# Side-chain changes in a nanobody designed against holo-[acyl-carrier-protein] synthase

The target is holo-[acyl-carrier-protein] synthase from Candidatus Desantisbacteria.

Target sequence: MIEGIGIDIVEVKKIRAALRKWGDGFLKKVFTGNEKKYCGSKRFPLLHFAGRFAAKEAIAKALKTGFWRKGLKWTDFEIINNGDGVAEVRVGERQKKRLRGRKVLVSISHCKDYAVANAIIFKK

Starting nanobody, numbered sequentially along the chain: QVQLVESGGGLVQAGGSLRLSCAASGSVTDSNDRGWYRQAPGKQRELVAAINPLGSIRYADSVKGRFTLSRDNAKNTVYLQMNSLKPEDTAVYYCNVNHDEDYWGQGTQVTVSS

The predicted pose of the binder on its target:
């Protein structure tokens, strides 16, 4: 049963601006160590950072229900690419109890100037 | 430590306007998520409006087009301009900062009479 859907679009230039202004402080707030390593290894790191930012925003929008409280930390959800490059979501400990019996799915796409992501929360 | 001071609530007739302010102290910057939540009697606290580290703003569907969130970085303050108020907007409004933990103001009452 689908319990929520979210979509977000991110301008790559805004990621660049945030990185120039706050550097690693911005990265540490939004991305896990694994995400920073993965995105930083890519030919166009800003596109991949933007994609993950959009995915996390999409997840937050999908989780807008009244039983979801206490705001989200950006690192509560880690975007992982498997061997085929398909994005998967790892739920951090802070959110595992609230999401028990649920699955978080994301899909990410980007072009030169934008990244877009959607998210679906469903109860198994 | 982070301290949040809300102001601007009160009683207003339906159709009226209010502007809420939330001044932050300490190490809060515009790299922190900030926003407004509200809690009506007998209901759970819900998101009203929030601004992310990229400056993008999201609104609850029930307030889109009526409420505007803004930020004054020089005063380290976020504002919520609430127009076309409805009785359903009656709640305690809390400002929030997502810093190393979630920080909340003490809340300001908004009451919209019909």
């Amino acid at each position: 049963m689908i319990e929520g859907i979210g979509i977000d679009i991110v301008e790559v230039k805004k990621i660049r601006a945030a990185l120039r202004k706050w550097g690693d402080g911005f990265l540490k707030k939004v991305f896990t160590g694994n995400e920073k390593k993965y995105c930083g290894s890519k030919r166009f790191p800003l596109l991949h950072f933007a994609g993950r930012f959009a995915a996390k925003e999409a997840i937050a929008k999908a989780l807008k229900t009244g039983f979801w409280r206490k705001g989200l930390k950006w690192t509560d959800f880690e975007i992982i690419n498997n061997g085929d490059g398909v994005a998967e979501v790892r739920v951090g400990e802070r959110q595992k109890k609230r999401l028990r019996g649920r699955k978080v799915l994301v899909s990410i796409s980007h072009c030169k100037d934008y990244a877009v992501a959607n998210a679906i929360i469903f109860k198994k | 430590q982070v301290q949040l001071v809300e102001s601007g609530g009160g009683l207003v007739q339906a159709g009226g306007s209010l502007r809420l302010s939330c001044a932050a102290s300490g190490s809060v910057t515009d790299s922190n998520d900030r926003g407004w939540y509200r809690q009506a009697p007998g209901k759970q606290r819900e998101l009203v409006a929030a601004i992310n580290p990229l400056g993008s703003i999201r609104y609850a569907d029930s307030v889109k087009g009526r409420f505007t969130l803004s930020r004054d970085n020089a005063k380290n303050t976020v504002y919520l301009q609430m127009n076309s108020l409805k009785p359903e907007d009656t709640a305690v409004y809390y400002c929030n900062v997502n810093h190393d933990e979630d920080y909340w103001g003490q809340g300001t009452q908004v009451t919209v009479s019909s």

All structures here are computed rather than measured, as is every verdict on whether a change strengthens binding, weakens it or leaves it alone.

## Round 1: Tryptophan in place of Pro53

The binder's Pro53, in CDR2, rests against the target's Phe26 and Trp74. With tryptophan here, the design ranks far worse than the parent sequence, meaning the best design so far, which for now is the starting one. The variant cannot be placed reliably on the target. Proline is compact and stiffens the loop, so a bulky indole probably crowds the two aromatic rings while removing that restraint.

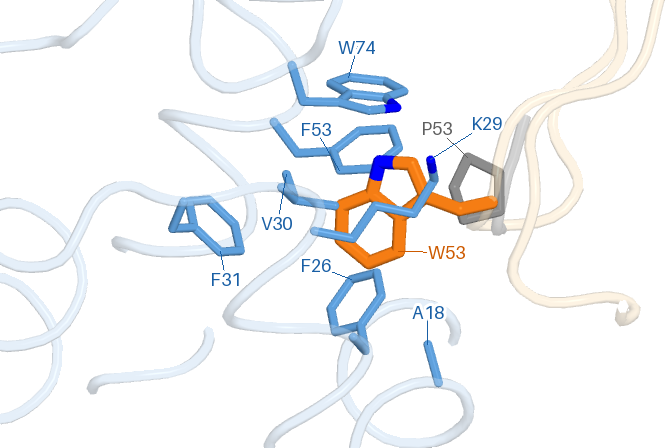
Tryptophan (orange) in place of Pro53 (gray), laid onto the parent's pose, with target residues including Phe26, Phe53 and Trp74 in blue. The close-ups each come from a single predicted structure, whose polar contacts are dashed; some don't hold up in repeat predictions, and the text doesn't count them.

## Round 2: Glycine in place of Ser31

Ser31, in the binder's CDR1, touches the target's Trp22. Glycine is predicted to be harmless but brings no advantage, so serine stays. The contact with Trp22 gives way to a backbone hydrogen bond with target Lys29, and the two modest interactions may offset each other.

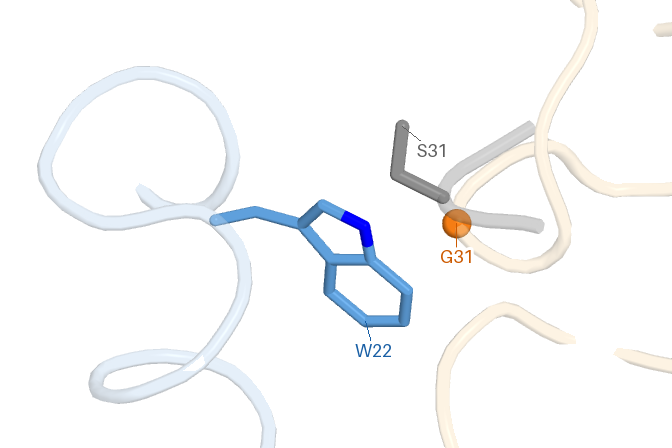
Glycine in place of Ser31, beside the target's Trp22.

## Round 3: Histidine in place of Arg58

Arg58 of the binder's CDR2 forms a salt bridge with the target's Glu57. The histidine variant ranks about level with the parent sequence, which is retained. The salt bridge is gone, but the imidazole ring lies against target Trp68. Either this packing compensates, or the charge pair contributes little.

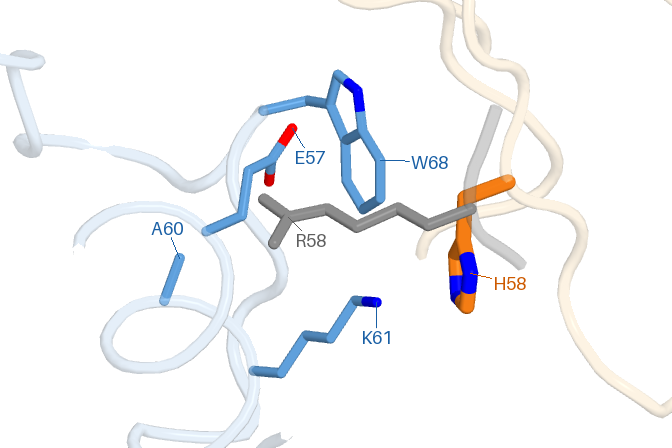
Histidine in place of Arg58, with the target's Glu57, Lys61 and Trp68.

## Round 4: Histidine in place of Asn52

The binder's Asn52, also in CDR2, sits against the target's Phe53 and hydrogen-bonds to its Glu57. Histidine makes a far poorer predicted binder and is set aside. No dependable model of the complex emerges. Although histidine can donate a hydrogen bond, its ring may be too large or wrongly angled to stand in for the amide.

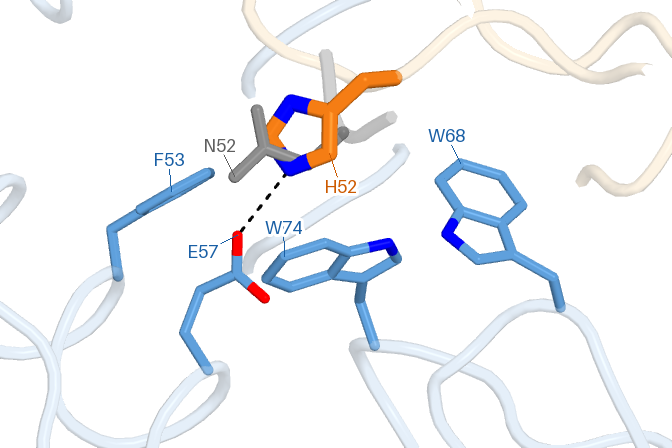
Histidine in place of Asn52, among the target's Phe53, Glu57, Trp68 and Trp74.

## Round 5: Lysine in place of Asn52

This change puts a positive charge where the binder's Asn52 meets the target's Phe53 and acidic Glu57. The variant underperforms badly in silico and is dropped. Its position on the target is uncertain, so no salt bridge can be claimed. Lysine's amine probably reaches too far from the backbone to use a partner that suits a short amide.

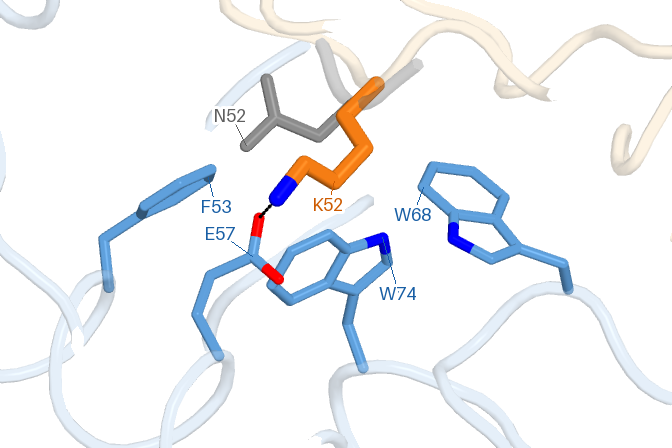
Lysine in place of Asn52, near the target's Phe53, Glu57, Trp68 and Trp74.

## Round 6: Tryptophan in place of Asn98

In CDR3, the binder's Asn98 hydrogen-bonds to the backbone of Leu72 in a target loop. Tryptophan ranks worse, and asparagine remains. The indole leans on target Lys29 and Lys73, but the bond to Leu72 disappears, as does a backbone hydrogen bond from the binder's Asp100 to Lys73. The added packing apparently cannot repay the loss of these polar links.

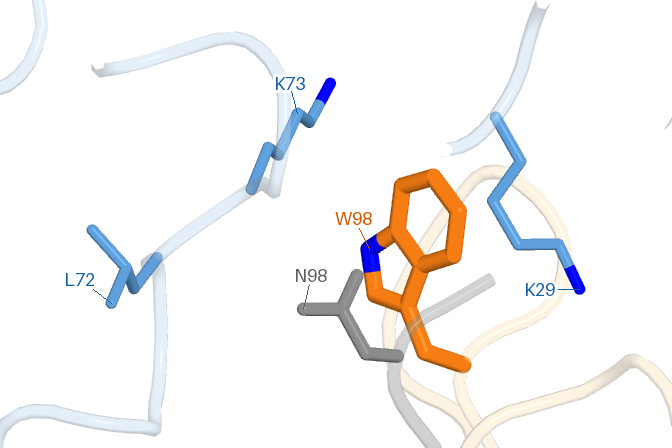
Tryptophan in place of Asn98, with the target's Lys29, Leu72 and Lys73.

## Round 7: Phenylalanine in place of Leu54

Leu54 of the binder's CDR2 nestles among the target's Lys14, Ile15, Phe26 and Phe53, all on helices. Phenylalanine is predicted to be very harmful and is not kept. The modelling yields no trustworthy bound arrangement. The side chain is still hydrophobic, so the likely trouble is shape: a broad, rigid ring may not fit where a branched chain does.

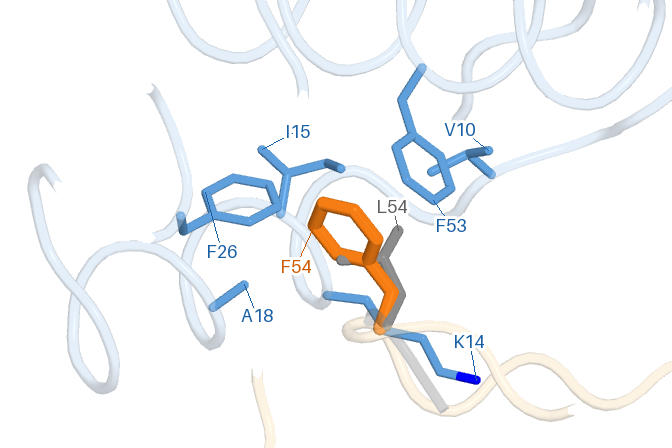
Phenylalanine in place of Leu54, with target residues including Lys14, Ile15, Phe26 and Phe53.

## Round 8: Serine in place of Asn52

Serine offers a smaller polar group where the binder's Asn52 contacts the target's Phe53 and Glu57. The design ranks far worse, leaving the parent sequence unchanged. With no reliable complex to inspect, one plausible reading is that serine is too short to reach Glu57 while also covering Phe53. Excess bulk alone cannot explain this position's sensitivity.

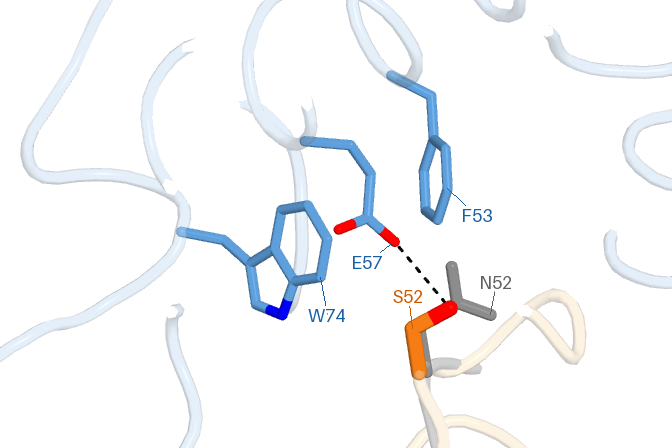
Serine in place of Asn52, with the target's Phe53, Glu57 and Trp74.

## Round 9: Serine in place of His99

His99, in the binder's CDR3, makes no consistent contact with the target. Serine is predicted to be neutral and is not adopted. It only grazes target Lys29 and Lys73, while elsewhere the binder's Arg58 settles against target Lys61. Position 99 seems too peripheral to matter much.

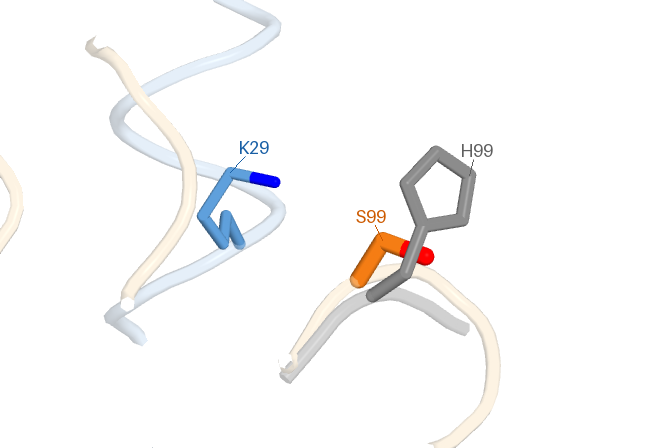
Serine in place of His99, near the target's Lys29.

## Round 10: Methionine in place of Asp30

The binder's Asp30, in CDR1, forms a salt bridge with the target's Lys21 and touches its Trp22. Methionine leaves the ranking essentially unchanged, so aspartate stays. The Trp22 contact persists without the salt bridge, and the binder's Asn32 now rests on target Lys29. The lost charge pair may be worth little, or the new contact may make up for it.

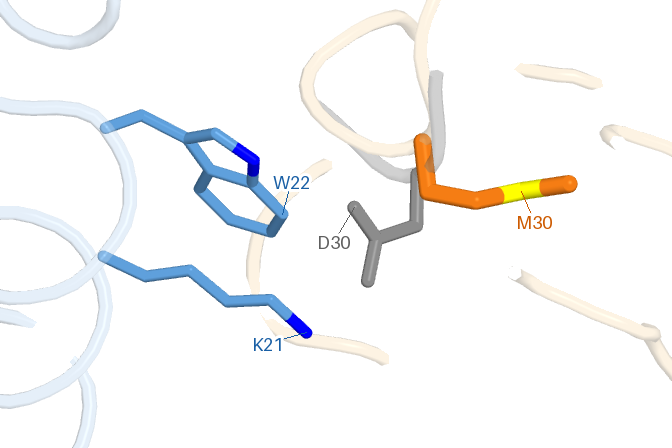
Methionine in place of Asp30, beside the target's Lys21 and Trp22.

## Round 11: Isoleucine in place of Asn52

Here a branched hydrocarbon replaces the binder's amide next to the target's Phe53 and Glu57. The result is a much poorer predicted binder, and it is discarded. No convincing placement on the target is found. Isoleucine cannot hydrogen-bond through its side chain and may leave Glu57 without a partner. Taken together, the substitutions suggest that position 52 needs both asparagine's size and its polarity.

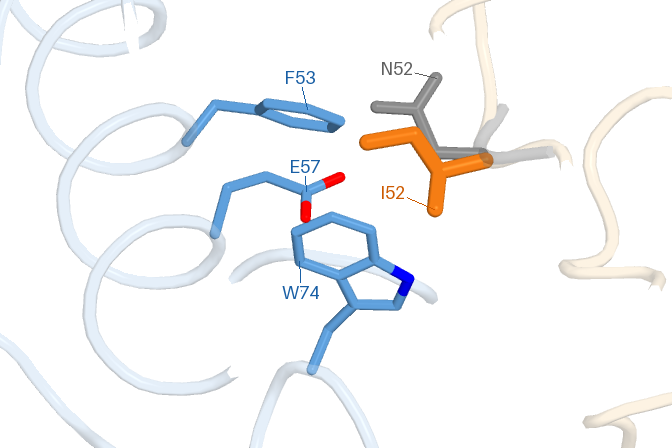
Isoleucine in place of Asn52, overlaid on the parent's pose with the target's Phe53, Glu57 and Trp74.

## Round 12: Lysine in place of Leu54

Lysine brings a long, flexible, charged side chain to the spot where the binder's Leu54 meets the target's Lys14, Ile15, Phe26 and Phe53. It ranks far below the parent sequence and goes no further. The bound structure is unresolved, but burying a positive charge among nonpolar groups, close to another lysine, would probably be costly.

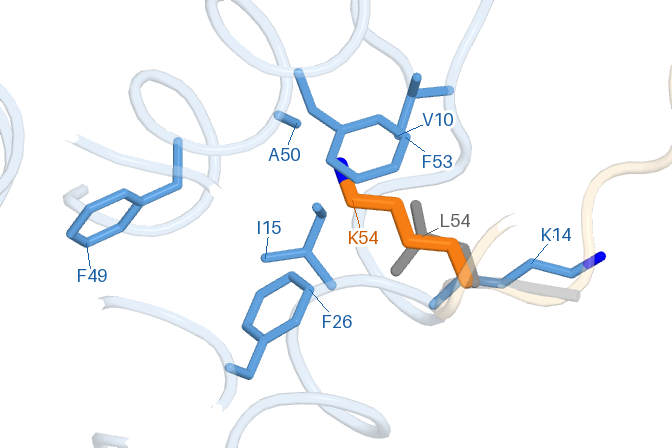
Lysine in place of Leu54, overlaid on the parent's pose near the target's Lys14, Ile15, Phe26 and Phe53.

## Round 13: Glycine in place of Leu54

Glycine removes the binder side chain that lies among the target's Lys14, Ile15, Phe26 and Phe53. In silico the variant underperforms by a wide margin, so leucine stays. The prediction settles on no credible complex. Glycine likely leaves the hydrophobic pocket empty and loosens the loop, which suggests that leucine actively anchors the interface.

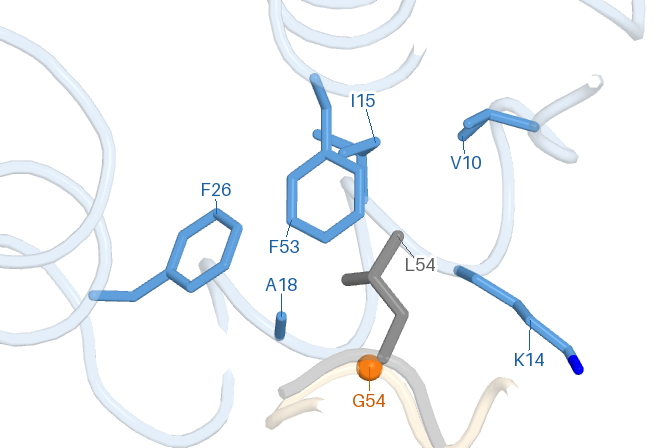
Glycine in place of Leu54, laid onto the parent's pose with the target's Lys14, Ile15, Phe26 and Phe53.

## Round 14: Tyrosine in place of Ser31

The binder's small Ser31, which touches only the target's Trp22, becomes a large aromatic residue. This design outperforms the parent sequence in silico and takes over that role. Tyr31 keeps the Trp22 contact and extends across target Gly25, Phe26 and Lys29, while the binder's Pro53 gains contact with target Phe53. Because Gly25 has no side chain, it probably leaves a hollow on the helix that the ring can cover.

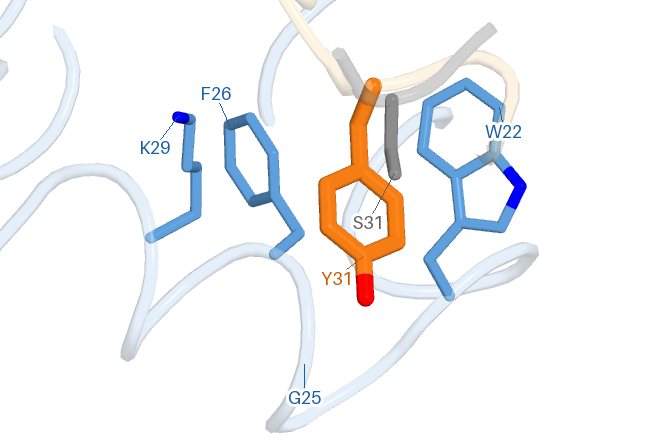
Tyrosine in place of Ser31, with the target's Trp22, Gly25, Phe26 and Lys29.

## Round 15: Asparagine in place of Ser56

Ser56, in the binder's CDR2, just brushes the target's Lys14. Asparagine ranks about the same as the parent sequence, which now contains Tyr31, and is not carried forward. It hydrogen-bonds to Lys14, and the binder's Pro53 picks up target Val30. The new bond may add little because it merely replaces bonds to water.

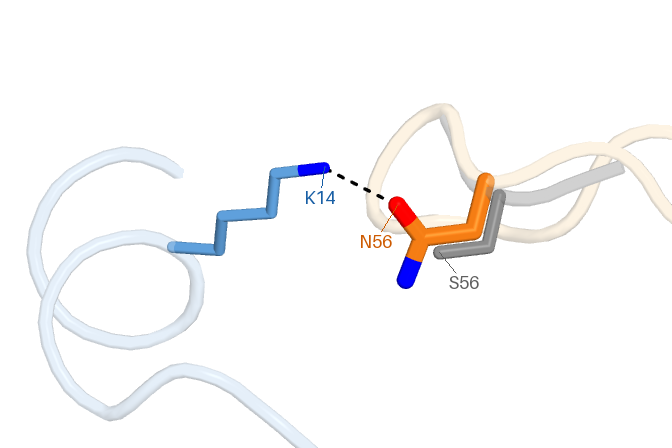
Asparagine in place of Ser56, beside the target's Lys14.

## Round 16: Aspartate in place of Asn32

The binder's Asn32, in CDR1, makes only glancing contact with the target's Lys29. Aspartate, similar in shape but negatively charged, is predicted to be helpful and joins Tyr31 in the parent sequence. Both Asp32 and its neighbour Asp33 now form salt bridges with Lys29, while the binder's Asp30 loses its bridge to target Lys21. Gathering negative charge around Lys29 apparently outweighs that loss, consistent with round 10, where the Lys21 pairing is dispensable.

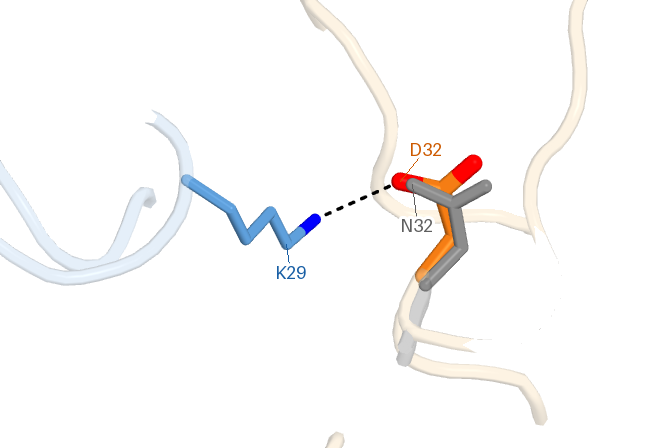
Aspartate in place of Asn32, beside the target's Lys29.

## Round 17: Lysine in place of His99

In the current parent sequence, His99 of CDR3 lightly touches the target's Lys29. Lysine ranks neither better nor worse and is left out. It skims target Lys29 and Lys73. Elsewhere, the binder's Tyr37 hydrogen-bonds to the backbone of target Trp68, and its Ala50 meets that same residue, but its Asn98 loses a hydrogen bond to Lys29. These shifts may roughly cancel.

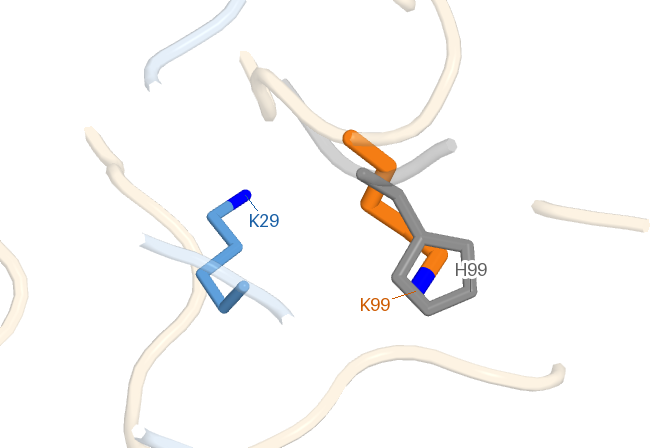
Lysine in place of His99, near the target's Lys29.

## Round 18: Methionine in place of Leu54

Methionine is an unbranched, similarly sized substitute for the binder's Leu54, which contacts the target's Lys14, Ile15, Phe26 and Phe53. It gives a poorer predicted binder, though less severely so than the other changes here, and leucine is retained. Methionine keeps all those contacts and also reaches target Val10, so the contacts do not explain the decline. Its flexible chain may simply cost more to hold still.

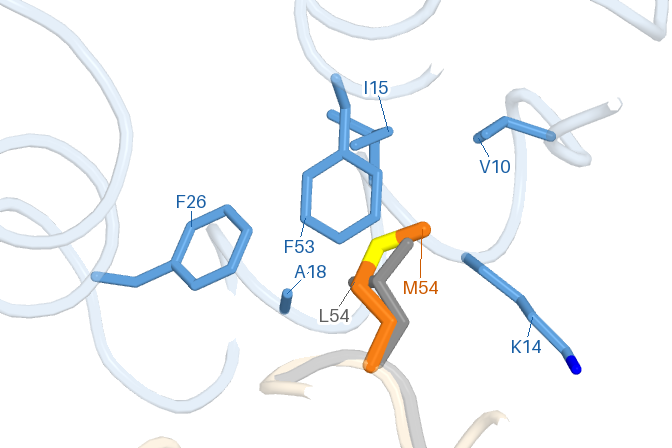
Methionine in place of Leu54, with the target's Val10, Lys14, Ile15, Phe26 and Phe53.

## Round 19: Tryptophan in place of Tyr31

The binder's Tyr31 lies across the target's Trp22, Gly25, Phe26 and Lys29. With the larger tryptophan, the design ranks worse, so tyrosine stays. The indole touches the same residues, leaving no obvious cause in the contacts. It may fit the helix surface less snugly than tyrosine's single ring.

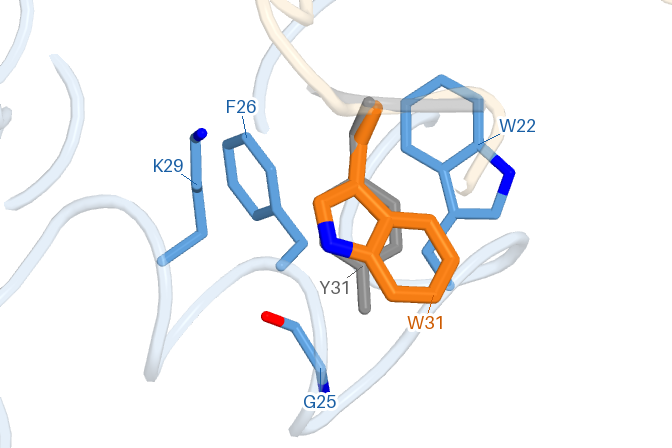
Tryptophan in place of Tyr31, with the target's Trp22, Gly25, Phe26 and Lys29.

## The final design

The best design carries two changes, both in CDR1: tyrosine in place of Ser31 and aspartate in place of Asn32. It ranks far better than the starting nanobody, and its interface is predicted with moderate confidence.

Final sequence: QVQLVESGGGLVQAGGSLRLSCAASGSVTDYDDRGWYRQAPGKQRELVAAINPLGSIRYADSVKGRFTLSRDNAKNTVYLQMNSLKPEDTAVYYCNVNHDEDYWGQGTQVTVSS

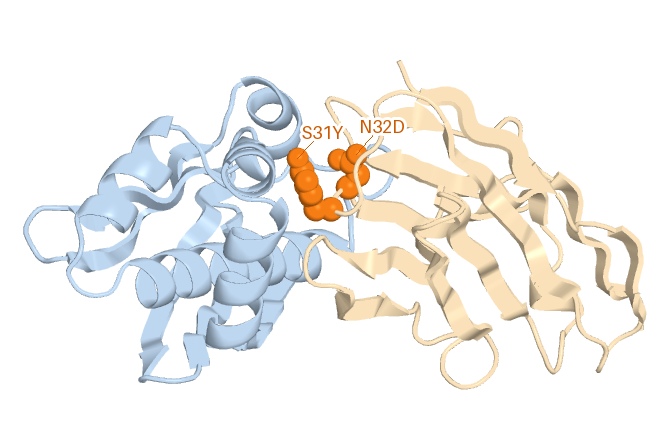
The whole final complex, with the target pale blue, the binder pale orange and the changed side chains, Tyr31 and Asp32, as orange spheres.

## What this target wants from a binder

The predictions favor a closely fitted CDR2. The binder's Asn52 supplies a short amide that meets target Phe53 and Glu57, Pro53 a compact ring against target Phe26 and Trp74, and Leu54 a branched hydrophobic group among target Lys14, Ile15, Phe26 and Phe53. Every replacement tried at these positions ranks worse, although Pro53 is tested only against tryptophan.

In CDR1, the predictions favor tyrosine at position 31, covering the target helix from Trp22 to Lys29, and aspartate at position 32, joining Asp33 around that lysine. In CDR3, they prefer asparagine to tryptophan at position 98, where it hydrogen-bonds to the target's Lys29 and the backbone of its Leu72. Binder positions 30, 56, 58 and 99 tolerate the changes tried without benefiting from them.

The changes to avoid, by these predictions, are added bulk at binder positions 53 and 98, altered size or polarity at 52, tryptophan at 31, and a ring, a charge, a flexible chain or a gap at 54. An extra contact alone does not ensure better predicted binding; the modelled gains come from matching shape and charge around the target's Lys29 while leaving CDR2 intact.